Mutating a nanobody against a DUF4878 domain-containing protein

The target is a DUF4878 domain-containing protein, possibly one domain of it: MKHLVICSLVLLFISCSQTKNLSPAETATIVAKSFFTKDEPVLKKHTTAEGYSSLITVQNMMPDSDKVIEVEILDEAIDKEIAWVKYKTTYDGKPGVFKLVKDNGQWMVTSKGPRERGPF

The starting nanobody, numbered sequentially like the target: EVQLLESGGGEVQPGGSLRLSCAASGFDFEEFWMSWYRQAPGKQREWVSTIDALGKYKYAESVKGRFTISRDNAKNTLYLQMSSLRAEDTAVYYCAAFGFDPSDLEPYVYWGQGTLVTVKP

Co-folded model of the target and the binder:
Amino acid sequence: MKHLVICSLVLLFISCSQTKNLSPAETATIVAKSFFTKDEPVLKKHTTAEGYSSLITVQNMMPDSDKVIEVEILDEAIDKEIAWVKYKTTYDGKPGVFKLVKDNGQWMVTSKGPRERGPF
Amino acid sequence: EVQLLESGGGEVQPGGSLRLSCAASGFDFEEFWMSWYRQAPGKQREWVSTIDALGKYKYAESVKGRFTISRDNAKNTLYLQMSSLRAEDTAVYYCAAFGFDPSDLEPYVYWGQGTLVTVKP
Repeated sequence: MKHLVICSLVLLFISCSQTKNLSPAETATIVAKSFFTKDEPVLKKHTTAEGYSSLITVQNMMPDSDKVIEVEILDEAIDKEIAWVKYKTTYDGKPGVFKLVKDNGQWMVTSKGPRERGPF
Repeated sequence: EVQLLESGGGEVQPGGSLRLSCAASGFDFEEFWMSWYRQAPGKQREWVSTIDALGKYKYAESVKGRFTISRDNAKNTLYLQMSSLRAEDTAVYYCAAFGFDPSDLEPYVYWGQGTLVTVKP
């Protein structure tokens, strides 16, 4: 009986780690935060190869900030296998847009063309 | 059309100084992040320094303390003041413009044709 209770608690902890797919907005938040904290393993996990390459190029040459960077999701649009997330950060306060694609059931930030903004 | 024209390269003795300039046209210079890259013979192009649209800057470790990046938005000109030059600084130096907003985090790049810097033994 104590083993069944422990298994139930372990299942709750496993449920907290969740294997569900993240939403485009949740993915975008993780990508923006990991970009500014230079958490490259997390950044790579949530970006396509093209998206990672583009973001690492910017990150490597970006001047450092003394501030903790906060991320705010402003809007989200999903059209089948493509999603767009509008966000802003405290780095400059200007809205930006991520393009995401679904890869093996997971939303991934990918590269986009200059001035490509989706519905935003 | 976008143009980036580097100048100021030449030969110099070790320990010497040069000032590179990059004259820019065809885009809104003050909204762009500007960088210097260099390519030595037989090597990959490497990043040297960046100055962003807010005037913040960053240097590659190999040049920190010896090179100074600056920009003059009124003249649409990027500068690189190089001092304490060494043989390993011999390279073609390229100006680059990154047409992105930091909030977009998606770069695209315009390149200059380069100016040769040679540090003689």

Every structure and binding outcome here is computed rather than measured.

Step 1 gives the binder proline in place of Ser35 and phenylalanine in place of both Leu105 and Tyr108. What this does, basically, is reduce predicted binding. Originally, Ser35 and Leu105 graze target Met61 and Val58, and Tyr108 rests on target Pro114. The variant cannot be placed reliably, so contacts offer no explanation.

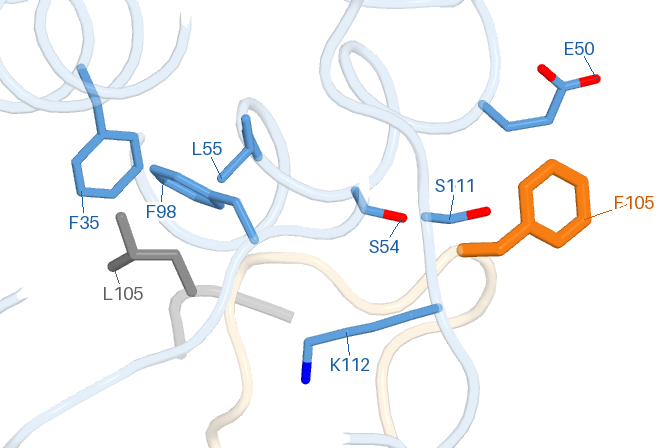
Phenylalanine in place of Leu105, overlaid on the parent's pose near target Ser54 and Leu55 (old side chain gray, new orange, target blue). Only one of the repeated predictions is pictured each time, with dashes for its possible hydrogen bonds; some don't hold up in repeat predictions, and the text doesn't count them.

Step 2 puts glycine in place of Lys58 and serine in place of Glu106. The modelled variant looks like a far worse binder than the parent. Lys58 hydrogen-bonds to the backbone of target Asn60, while Glu106 only brushes the target. No dependable pose emerges; glycine may loosen CDR2.

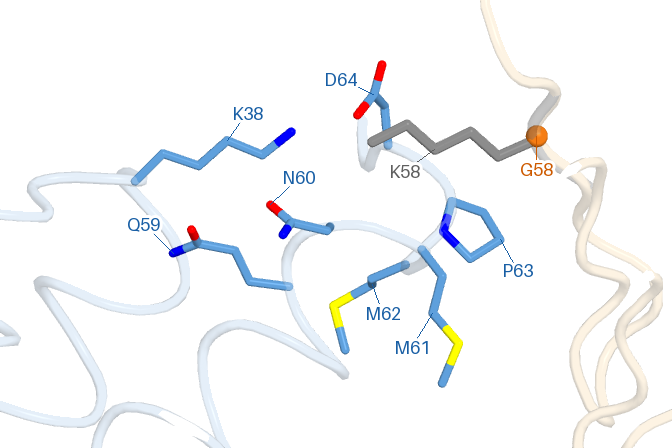
Glycine in place of Lys58, overlaid on the parent's pose near target Asn60 and Pro63.

With asparagine in place of Thr50 and alanine in place of Tyr108, the step 3 variant loses much predicted affinity. Its position is uncertain, but alanine lacks the ring that covers target Pro114, and asparagine may be too polar beside target Met61.

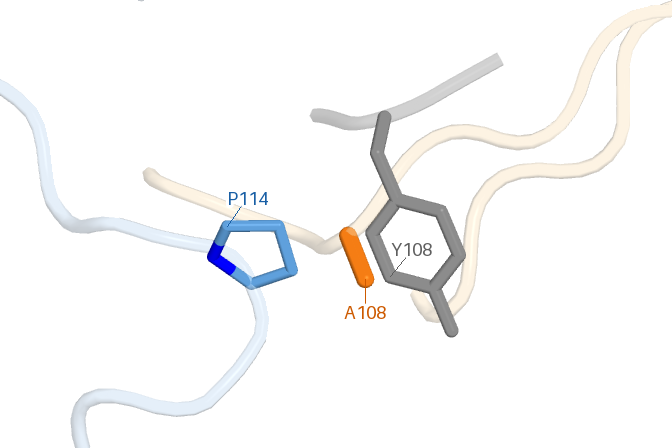
Alanine in place of Tyr108, near target Pro114.

Swap in tryptophan in place of Asp52 and methionine in place of Phe98 for step 4, and the binder ends up predicted weaker. Asp52 hydrogen-bonds to target Tyr91, and binder Phe98 lies against target Met61. Tryptophan may crowd the aspartate's site, though no trustworthy pose confirms this.

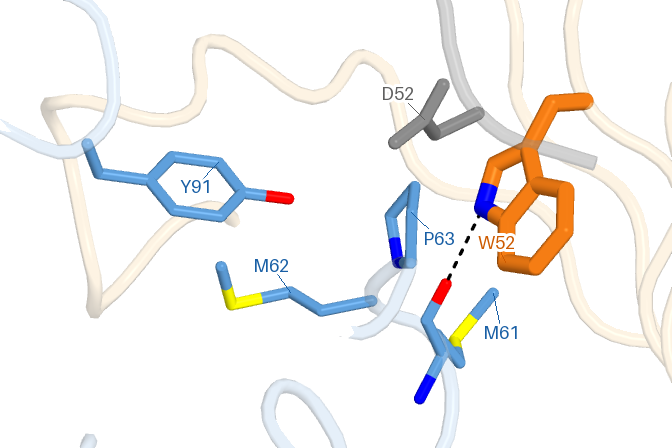
Tryptophan in place of Asp52, near target Pro63 and Tyr91.

Step 5 puts leucine in place of Ala53 and methionine in place of Leu105. What this does is boost predicted binding. Leu53 adds just a light touch on target Asp92. In CDR3, where Leu105 grazes target Val58, Met105 lies against target Ser111 and Lys112, forming a backbone-to-backbone hydrogen bond with the latter. Its unbranched side chain may let the loop settle closer. This variant becomes the parent.

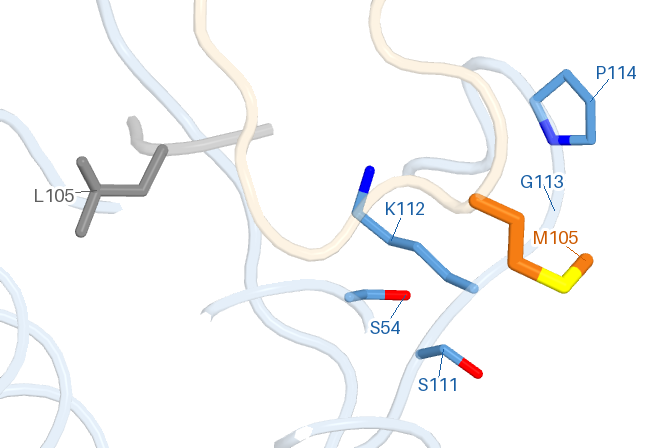
Methionine in place of Leu105, near target Ser111 and Lys112, with the earlier binder overlaid on the variant's pose.

Step 6 brings aspartate in place of Lys56, leucine in place of Pro102 and valine in place of Pro107. The modelled variant looks like a better binder than the parent, and its pose shifts. Position 56 leaves target Pro63 for a hydrogen bond to target Ser65 and a salt bridge with target Lys67. Pro102 contacts target Phe35, Leu55 and Val58, whereas Leu102 reaches target Ala32, Phe35, Phe36, Tyr87 and Phe98, a largely aromatic pocket suited to a longer hydrophobic side chain. Val107 firms up contact with target Val58. Any of the three may help, and all carry forward.

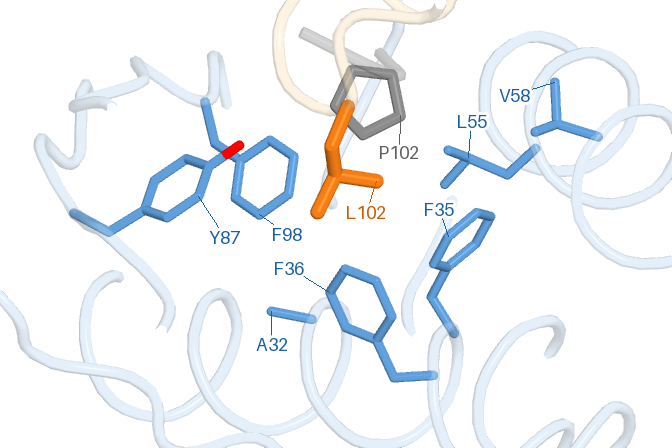
Leucine in place of Pro102, among target Phe35, Phe36, Tyr87 and Phe98.

With threonine in place of Asp28 and valine in place of Trp33, the step 7 variant loses predicted affinity. Position 28 has no lasting contact either way. Trp33, in CDR1, spans target Met61 and Met62 and hydrogen-bonds to target Tyr91. The smaller valine retains only the Met62 contact, which probably explains the loss.

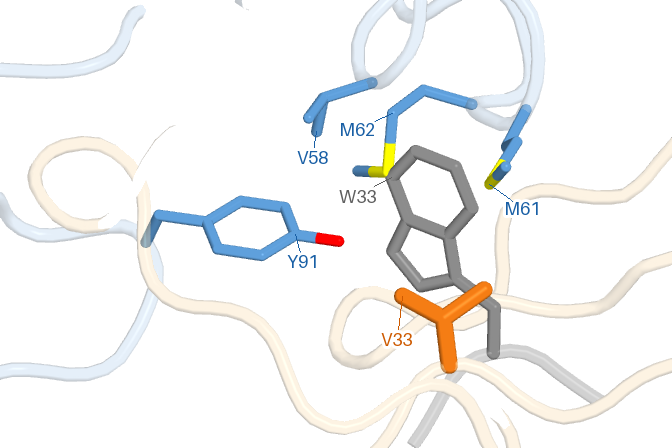
Valine in place of Trp33, near target Met61, Met62 and Tyr91.

Step 8 puts aspartate in place of Glu31 and leucine in place of Gly55. The effect, basically, is to boost predicted binding. Either acid pairs with target Lys94, and position 55 makes no stable contact. Binder Phe100 newly meets target Phe36, but the mutated residues' own contacts do not explain the gain. Both mutations join the parent.

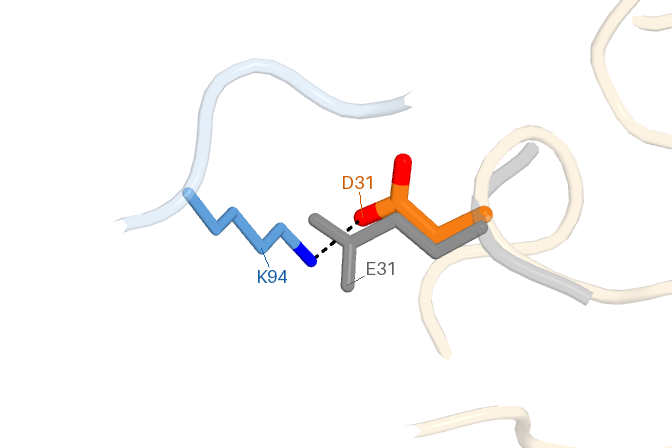
Aspartate in place of Glu31, beside target Lys94.

Step 9 tries threonine in place of Trp33 and serine in place of Asp104. This looks like a far worse binder in the prediction, with no reliable pose. It gives up both the tryptophan ring and the charge that pairs with target Lys112, and either could matter.

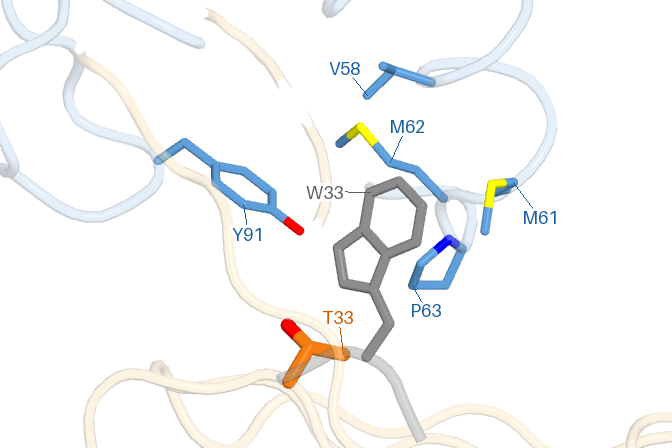
Threonine in place of Trp33, near target Met61, Met62 and Tyr91.

With asparagine in place of Asp56, alanine in place of Lys58 and leucine in place of Phe98, the step 10 variant roughly keeps its predicted affinity. Asn56 still hydrogen-bonds to target Ser65, and Ala58 still touches target Pro63. The bonds to target Lys67 and Asn60 go, and Leu98 scarcely reaches target Met61. Removing like charges near target Asp66 and Lys38 may compensate. The parent stays unchanged.

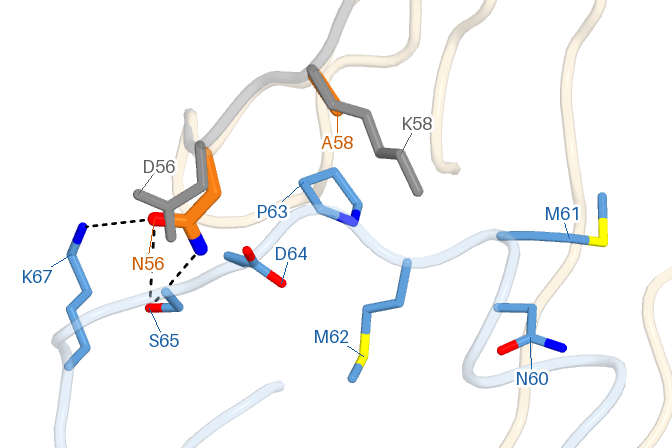
Asparagine in place of Asp56 and alanine in place of Lys58, near target Pro63, Ser65 and Lys67.

Swap in threonine in place of Asp52, isoleucine in place of Leu53 and tryptophan in place of Leu54 for step 11, and the binder ends up predicted far weaker. All three parent residues touch target Tyr91. The new shapes may fit poorly around that ring, although their placement is unresolved.

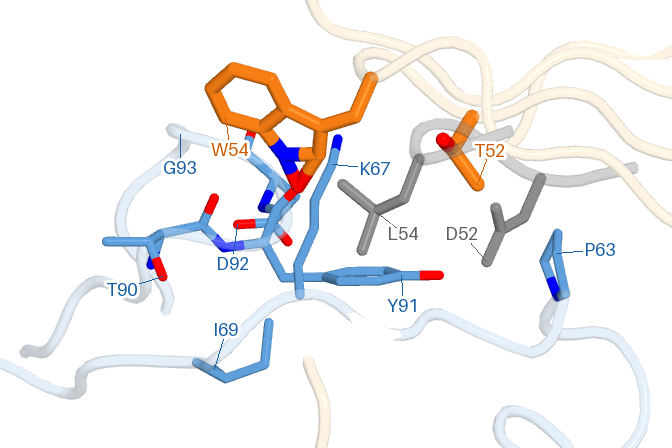
Tryptophan in place of Leu54 and threonine in place of Asp52, near target Lys67 and Tyr91.

Step 12 puts tyrosine in place of Ser103 and histidine in place of Asp104. What this does is sharply reduce predicted binding, leaving no convincing pose. Ser103 sits against target Gly96, where tyrosine may be too bulky, and histidine cannot replace the salt bridge to target Lys112.

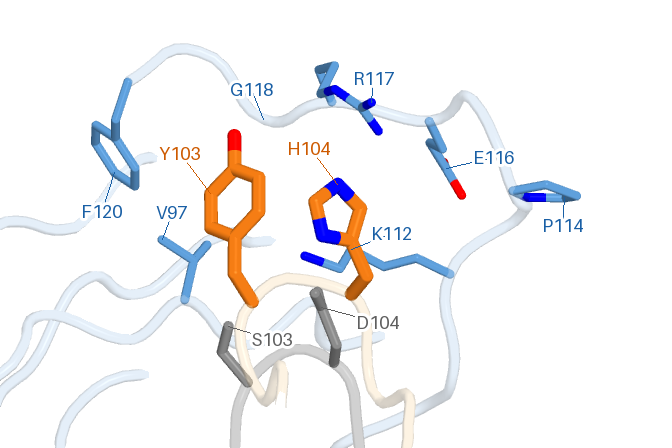
Tyrosine in place of Ser103 and histidine in place of Asp104, near target Val97 and Lys112.

Step 13 brings threonine in place of Tyr57, glutamate in place of Lys58 and methionine in place of Leu102. The modelled variant looks like a far worse binder than the parent. Tyr57 only skims target Pro63, so the charge reversal or the altered fit in the aromatic pocket seems a likelier cause, but the new contacts are unknown.

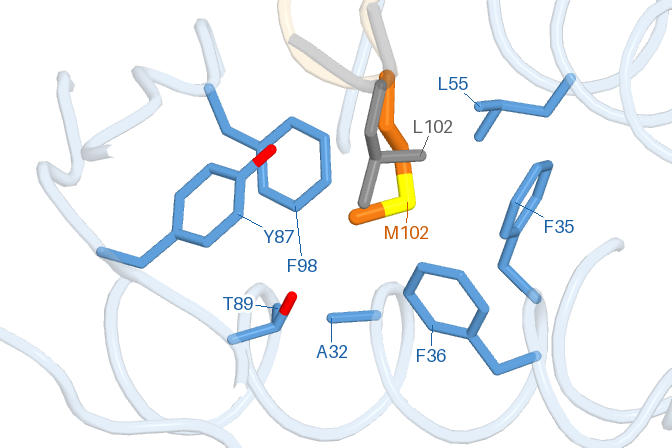
Methionine in place of Leu102, among target Phe35, Phe36, Tyr87 and Phe98.

With isoleucine in place of Trp33, glutamate in place of Lys58 and lysine in place of Gly99, the step 14 variant loses predicted affinity. Ile33 hardly reaches the tryptophan's partners. Glu58 lacks the bond to target Asn60 and sits near target Asp64, while Lys99 approaches target Lys94. Charge repulsion may compound the looser packing.

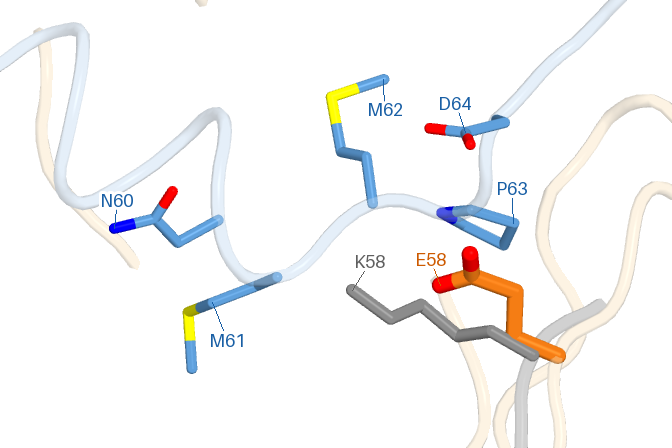
Glutamate in place of Lys58, near target Pro63 and Asp64.

Swap in histidine in place of Asp52 and tryptophan in place of Leu53 for step 15, and the binder ends up predicted far weaker. His52 meets target Ser65, and Trp53 spreads over target Ile69, Thr90 and Tyr91. However, binder positions 52 and 33 both lose their hydrogen bonds to target Tyr91, which the new contacts apparently cannot offset.

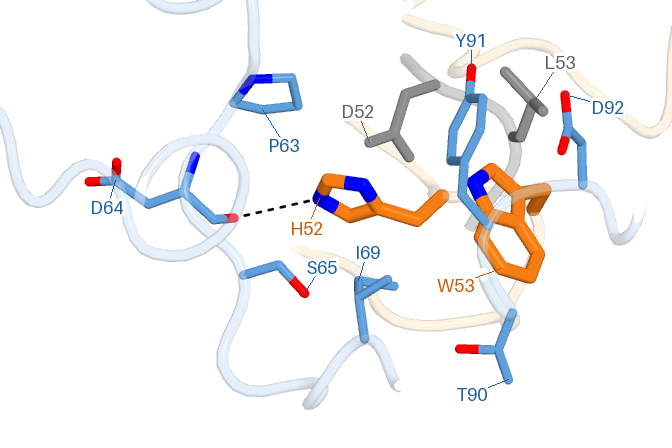
Tryptophan in place of Leu53 and histidine in place of Asp52, near target Ser65, Ile69 and Tyr91.

Step 16 puts alanine in place of Lys58 and threonine in place of Asp104. What this does, basically, is greatly reduce predicted binding. Ala58 still rests on target Pro63, but Thr104 merely brushes target Lys112, and binder Phe100 and Met105 lose some packing. Since Ala58 is tolerated alongside other mutations in step 10, the missing salt bridge is the likelier cause.

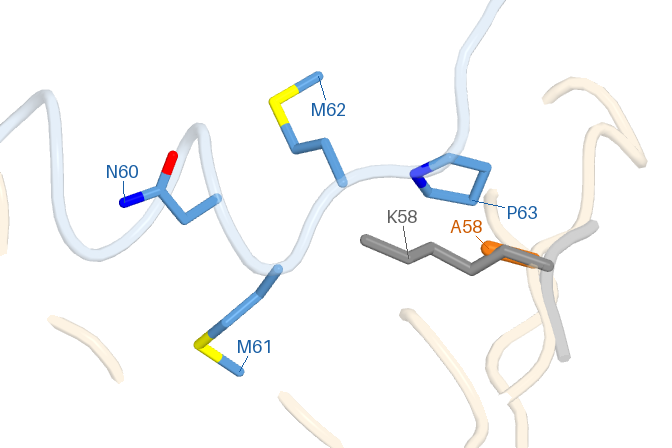
Alanine in place of Lys58, near target Asn60 and Pro63.

The best design is the step 8 variant, predicted to bind far better than the start and carrying Asp31, Leu53, Leu55, Asp56, Leu102, Met105 and Val107: EVQLLESGGGEVQPGGSLRLSCAASGFDFEDFWMSWYRQAPGKQREWVSTIDLLLDYKYAESVKGRFTISRDNAKNTLYLQMSSLRAEDTAVYYCAAFGFDLSDMEVYVYWGQGTLVTVKP

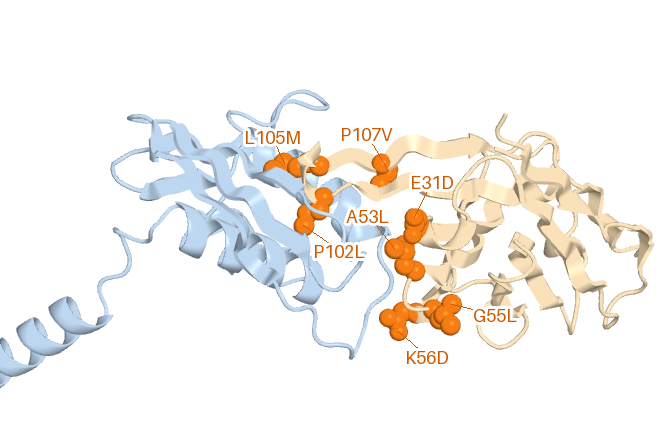
The final complex, with the target pale blue, the binder pale orange and mutated side chains as orange spheres.

The predictions favor a largely hydrophobic CDR3, with Phe100 and Leu102 against target Phe35 and Phe36, Met105 against target Leu55 and Phe98, and Val107 on target Met61. They also favor Trp33 and Asp52 as hydrogen-bond partners for target Tyr91, with binder Leu53 and Leu54 packed alongside. Acids at binder positions 31, 56 and 104 pair with target Lys94, Lys67 and Lys112. Asp104 seems especially important, while the charge at 56 appears negotiable.

Designs fare worse in the predictions with smaller residues at binder position 33, replacements for Asp52 or Asp104, bulky aromatics at 53, 54 or 103, or new like charges near target Asp64 and Lys94. These are the changes to avoid, though each lesson is inferred from mutations made in combination.